The target was the GntR C-terminal domain-containing protein from Paenalcaligenes hominis.

Target sequence: MPDAVILGSSPIDLMNARLVLEPAIAATAAMHASTQDIHSMQDLIERGRQAQTPQEWEHWDSALHQRIGDATHNQLLQYFYRVLSVARSQTEWGRLRQQTLNTKNQQLYSEQHAAILQAIQARAPQEAAECMRTHLHTVKRTLIDGIDL

Starting antibody Fv, numbered sequentially along each chain: VH: DVQLQESGPSLVKPSQTLSLTCSVTGDSVTSKFWSWIRKFPGNRLEYMGYVSQSGSTTYNPSLKSRISITRDTSKNQYYLDLNSVTTEDTATYYCANLSFGYWGQGTLVTVSA VL: DIVLTQSPATLSVTPGNSVSLSCRASQSVGSLVHWYQQKSHESPRLLIKAASTLASGIPSRFSGSGSGTDFTLSINSVETEDFGMYFCQQEYETISTFGGGTKLEIK

Every structure and binding effect below was predicted by a model rather than measured, so each is at best a reasonable guess.

## Round 1

With VH Q53N, VL L32A and VL K49H, computed binding went down sharply from the starting design, which remained the reference. VL L32 in CDR-L1 had rested against target E56 and H59, and framework residue VL K49 had formed a salt bridge with that glutamate. The variant could not be placed reliably, perhaps because it gave up both packing surface and positive charge.

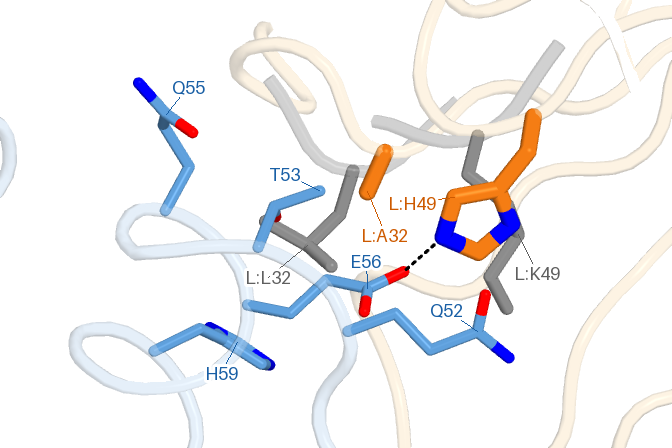
VL K49H and L32A near target E56 and H59, with old side chains gray, new ones orange and target residues blue. Dashes in these pictures mark polar contacts in a single prediction; the discussion ignores those that don't recur across predictions.

## Round 2

VH Q53L, VL K49S and VL T53P sent computed binding far down, leaving no dependable complex. Serine cannot form a salt bridge with target E56, and proline may have distorted CDR-L2 where it had met target T53.

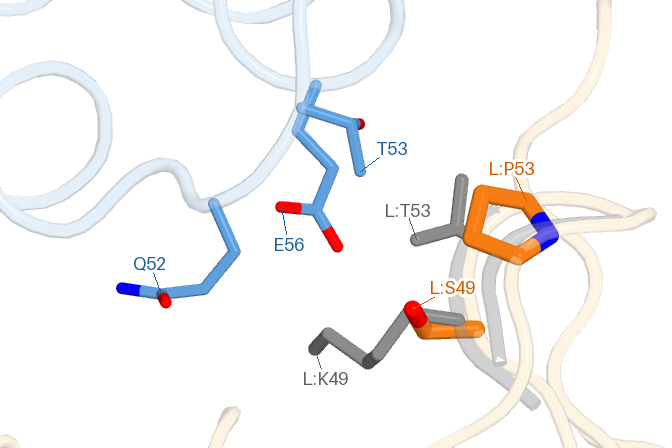
VL K49S and T53P beside target Q52, T53 and E56.

## Round 3

When VL L32Y was paired with VL K49H, computed binding went down steeply, and the binding arrangement was uncertain. Tyrosine may have crowded target E56 and H59, while histidine, shorter than lysine and mostly neutral, was probably a poor partner for the glutamate.

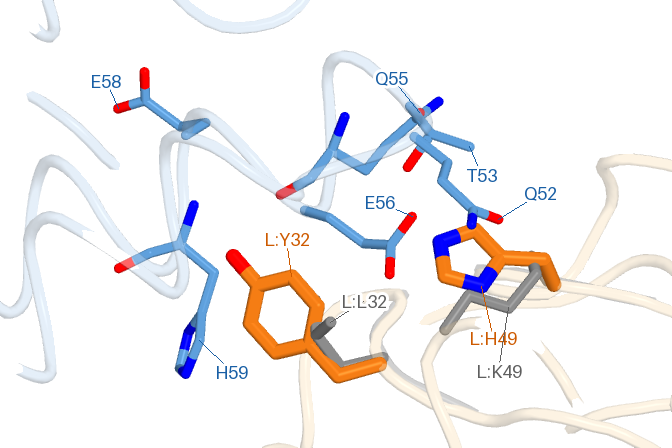
VL L32Y and K49H, overlaid on the reference pose, near target E56 and H59.

## Round 4

The replacements VH L98Q and VL T53E took computed binding far down. VH L98 in CDR-H3 had lain against target R47, and VL T53 against target T53. Without a trustworthy new structure, lost nonpolar packing and repulsion from target E56 were only possible explanations.

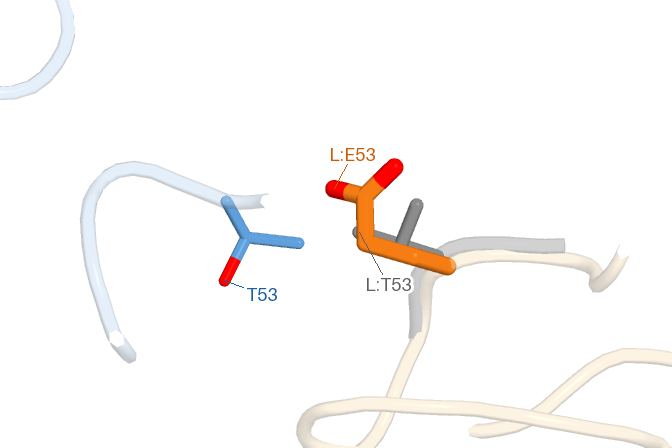
VL T53E beside target T53.

## Round 5

After VH S31W and VH Y50F, computed binding went down greatly. VH S31 in CDR-H1 had only grazed target Q50, and VH Y50 in CDR-H2 target D43 and R47. Such light contacts did not explain the drop, and the variant had no well-defined placement.

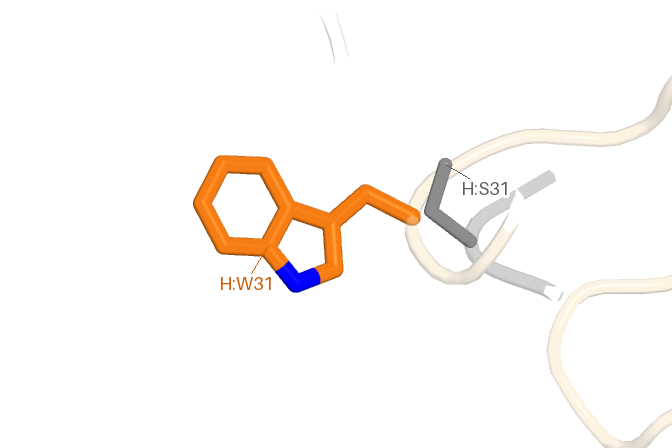
VH S31W, with no target residue close enough to be drawn.

## Round 6

Combining VH Y50R with VL Y92H and T94S drove computed binding far down, with no credible complex. The two CDR-L3 residues had made backbone hydrogen bonds to target H59 and R47, respectively. Their replacements may have unsettled that loop, or the new arginine may have repelled target R47.

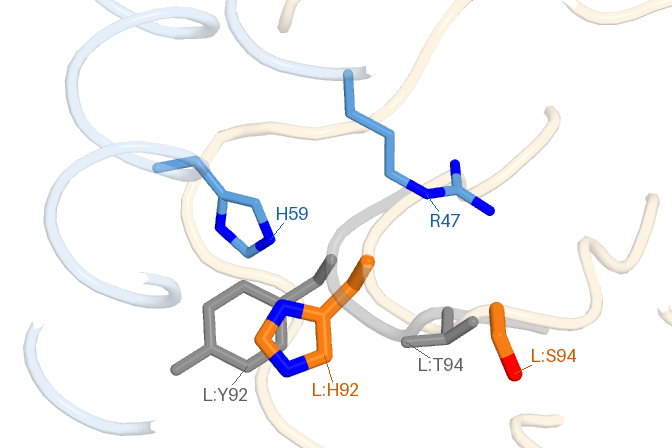
VL Y92H and T94S with target R47 and H59.

## Round 7

With VH Q53L, S54H and F100Y, computed binding went up sharply, and this variant became the reference. In CDR-H2, VH L53 packed against target E46, which the glutamine had only brushed, while VH H54 made little contact. In CDR-H3, VH Y100 reached target Q52, whereas phenylalanine had lacked a steady partner, and neighbouring VH S99 gained a backbone hydrogen bond to the same glutamine. Better packing plausibly helped, since even glutamate has a carbon stem for leucine to cover, but no single replacement could be credited.

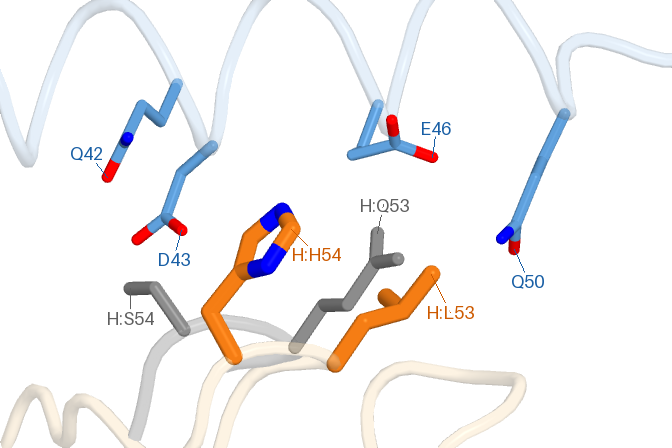
VH Q53L and S54H near target Q42, D43 and E46.

## Round 8

VH Y50R, VL S31L and VL T94S brought computed binding down steeply. In the reference, VH Y50 had hydrogen-bonded to target D43, VL S31 had touched target Q55, and VL T94 had leaned on target R47 and W60. No reliable structure emerged, but losing the tyrosine hydroxyl or the threonine methyl may have mattered.

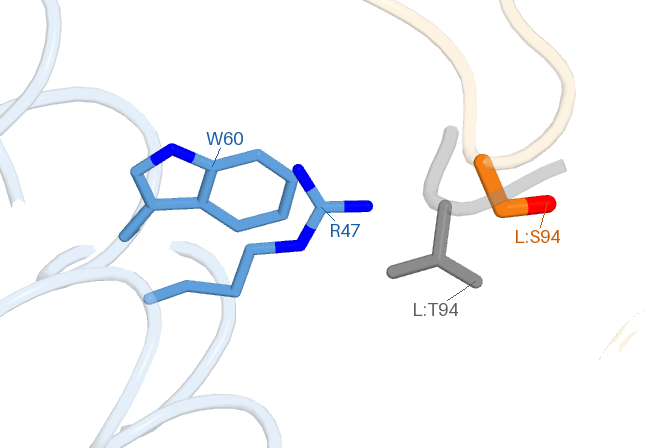
VL T94S beside target R47 and W60.

## Round 9

On introducing VH F33L and VL S96T, computed binding went up, and both were carried forward. The smaller VH L33 in CDR-H1 let go of target D43, stayed against target E46 and R47, and gained a backbone hydrogen bond to target Q50. VH K32 and N97 also engaged that glutamine, though VH S31 and S99 lost backbone bonds. Leucine may have let the loops settle differently on the helix, while any effect of VL T96, which had no steady target contact, was presumably indirect.

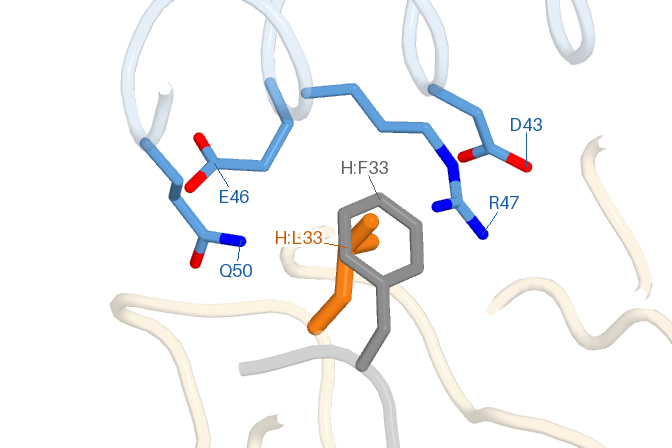
VH F33L with target D43, E46, R47 and Q50.

## Round 10

VL G30N, A50T and A55G left computed binding about level, so the reference stood. VL T50 in CDR-L2 kept alanine's packing and added a hydrogen bond to target T53 and contact with target E56, which VL H34 lost. The other replaced positions did not engage the target. An added hydrogen bond thus did not guarantee a predicted gain.

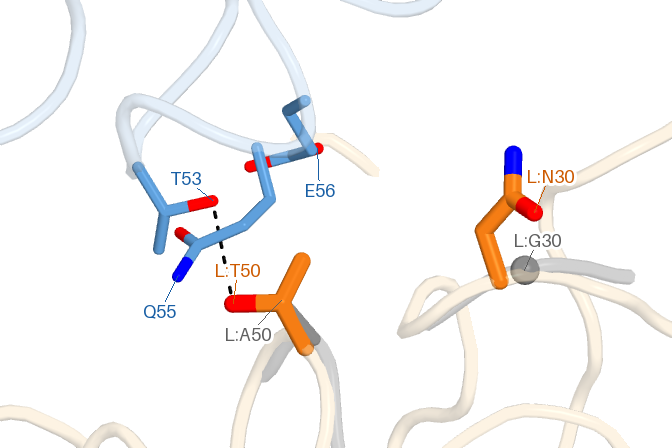
VL A50T and G30N, shown with target T53, Q55 and E56.

## Round 11

With VH H54N, VH Y100S and VL Y92S, computed binding went down. The three rings had packed against target Q42, target Q50 and Q52, and target H59, respectively. Their small polar successors lost that packing, although VL S92 kept the backbone hydrogen bond. The broad ring surfaces therefore seemed useful.

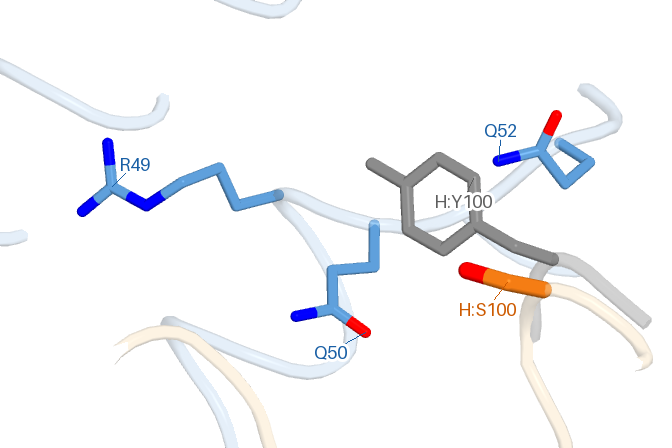
VH Y100S near target R49, Q50 and Q52.

## Round 12

After VH S52L and L53V, computed binding was essentially unchanged, and neither was kept. VH V53 still covered target E46. VH L52 packed against target D43 and E46, where serine had made little contact, but VH L33 lost its hold on that glutamate. Packing appeared to have been redistributed without net benefit.

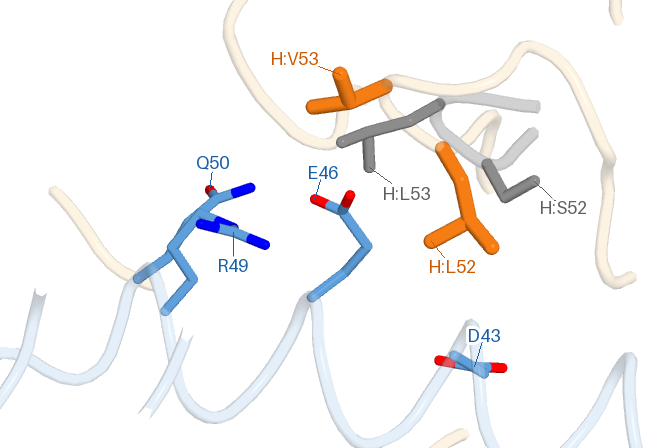
VH L53V and S52L beside target D43 and E46.

## Round 13

VH S56G, VH T57A and VL A50T moved computed binding up, giving a new reference. VL T50 again added a hydrogen bond to target T53. Neither trimmed CDR-H2 residue held a steady contact, but nearby VH S52 hydrogen-bonded to target D43 and VH H54 reached target H39. Since VL A50T had been part of a neutral set in round 10, a shift in CDR-H2 may have contributed.

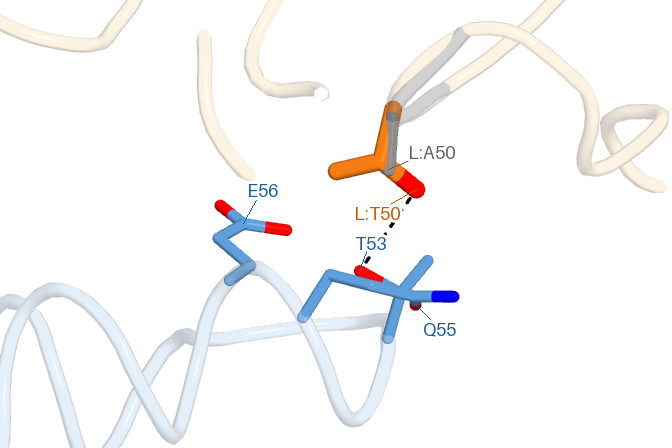
VL A50T with target T53, Q55 and E56.

## Round 14

When VH N97E joined VL K49H and Y92L, computed binding went down. VH E97 in CDR-H3 gained a hydrogen bond to target Q50, and VL L92 preserved the contacts with target H59. VL H49 lay against target Q52 and T53 but lacked the salt bridge to target E56, the likeliest cause of the decline.

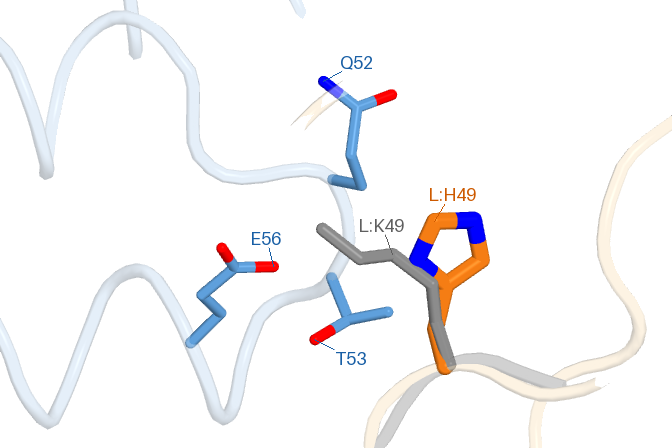
VL K49H near target Q52, T53 and E56.

## Round 15

VH S31T, L53F and N97R pushed computed binding far down. VH T31 and R97 lost their predecessors' faint contacts, while VH F53 spread from target E46 onto Q42. Elsewhere, VH L33 left target E46, and VL E91 traded contacts with target E56 and W60 for a salt bridge to target R47. The bulkier side chains may have shifted the whole interface.

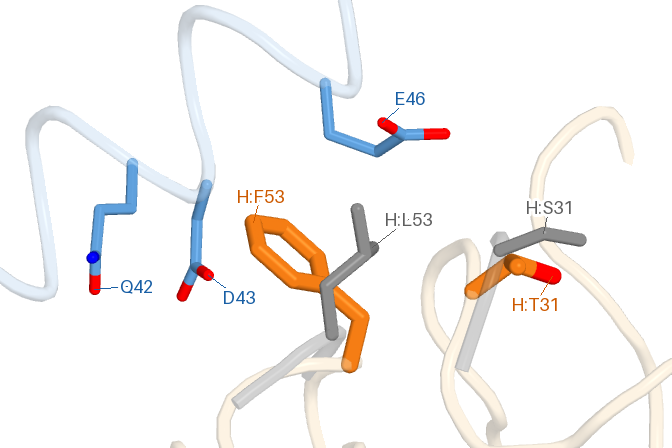
VH L53F and S31T with target Q42, D43 and E46.

## Round 16

With VH Y100R, VL K49Y and VL Y92I, computed binding went down. VL I92 maintained the contacts with target H59, but VH R100 lost tyrosine's packing against target Q50 and Q52, and neutral VL Y49 could not form the salt bridge to target E56. Either loss could have accounted for the result.

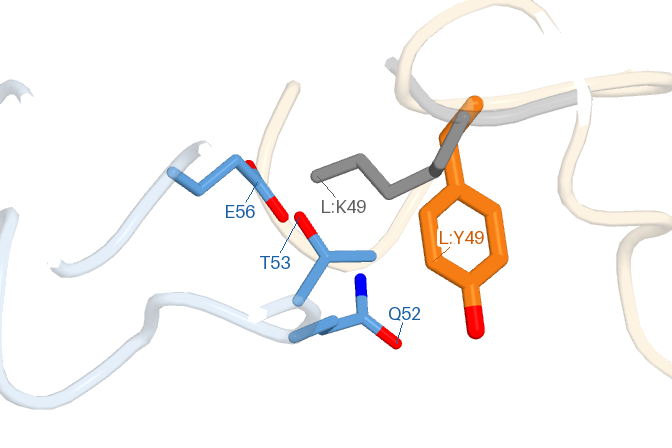
VL K49Y beside target Q52, T53 and E56.

## What the predictions favored

The best design came from round 13, with computed binding far above the start. It carried VH F33L, Q53L, S54H, S56G, T57A and F100Y, plus VL A50T and S96T.

Final sequence: VH: DVQLQESGPSLVKPSQTLSLTCSVTGDSVTSKLWSWIRKFPGNRLEYMGYVSLHGGATYNPSLKSRISITRDTSKNQYYLDLNSVTTEDTATYYCANLSYGYWGQGTLVTVSA VL: DIVLTQSPATLSVTPGNSVSLSCRASQSVGSLVHWYQQKSHESPRLLIKTASTLASGIPSRFSGSGSGTDFTLSINSVETEDFGMYFCQQEYETITTFGGGTKLEIK

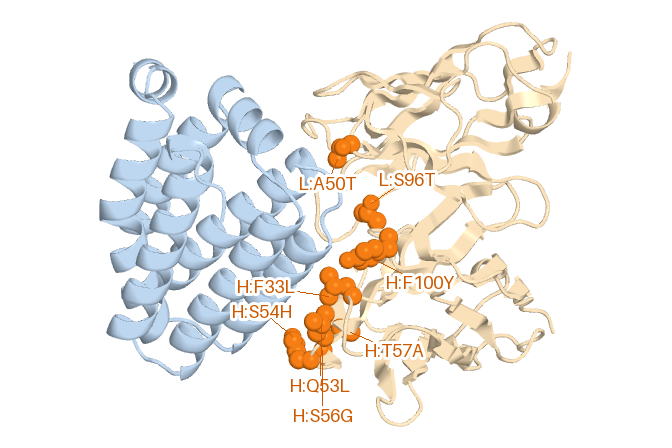
The final complex, with the target pale blue, the binder pale orange and the replaced side chains as orange spheres.

Along the target helix from H39 to Q50, the predictions favored medium-sized aliphatic side chains at VH 33 and 53 against target E46, and histidine at VH 54 against target H39 and Q42. The hydroxyl-bearing VH Y50 and S52 suited target D43, although leucine was tolerated at VH 52. Target Q50 was held by VH K32, S99 and a tyrosine at VH 100 that also covered target Q52.

Across the following loop and helix, they favored lysine at VL 49 for target E56, a small residue such as threonine at VL 50 for target T53, and sizeable side chains at VL 32 and 92 against target H59.

The predictions disfavored every variant that replaced VL K49 or VH Y50, removed the ring at VH 100, or put a charge at VH 97. Because replacements always came in groups, each of these preferences remained an inference.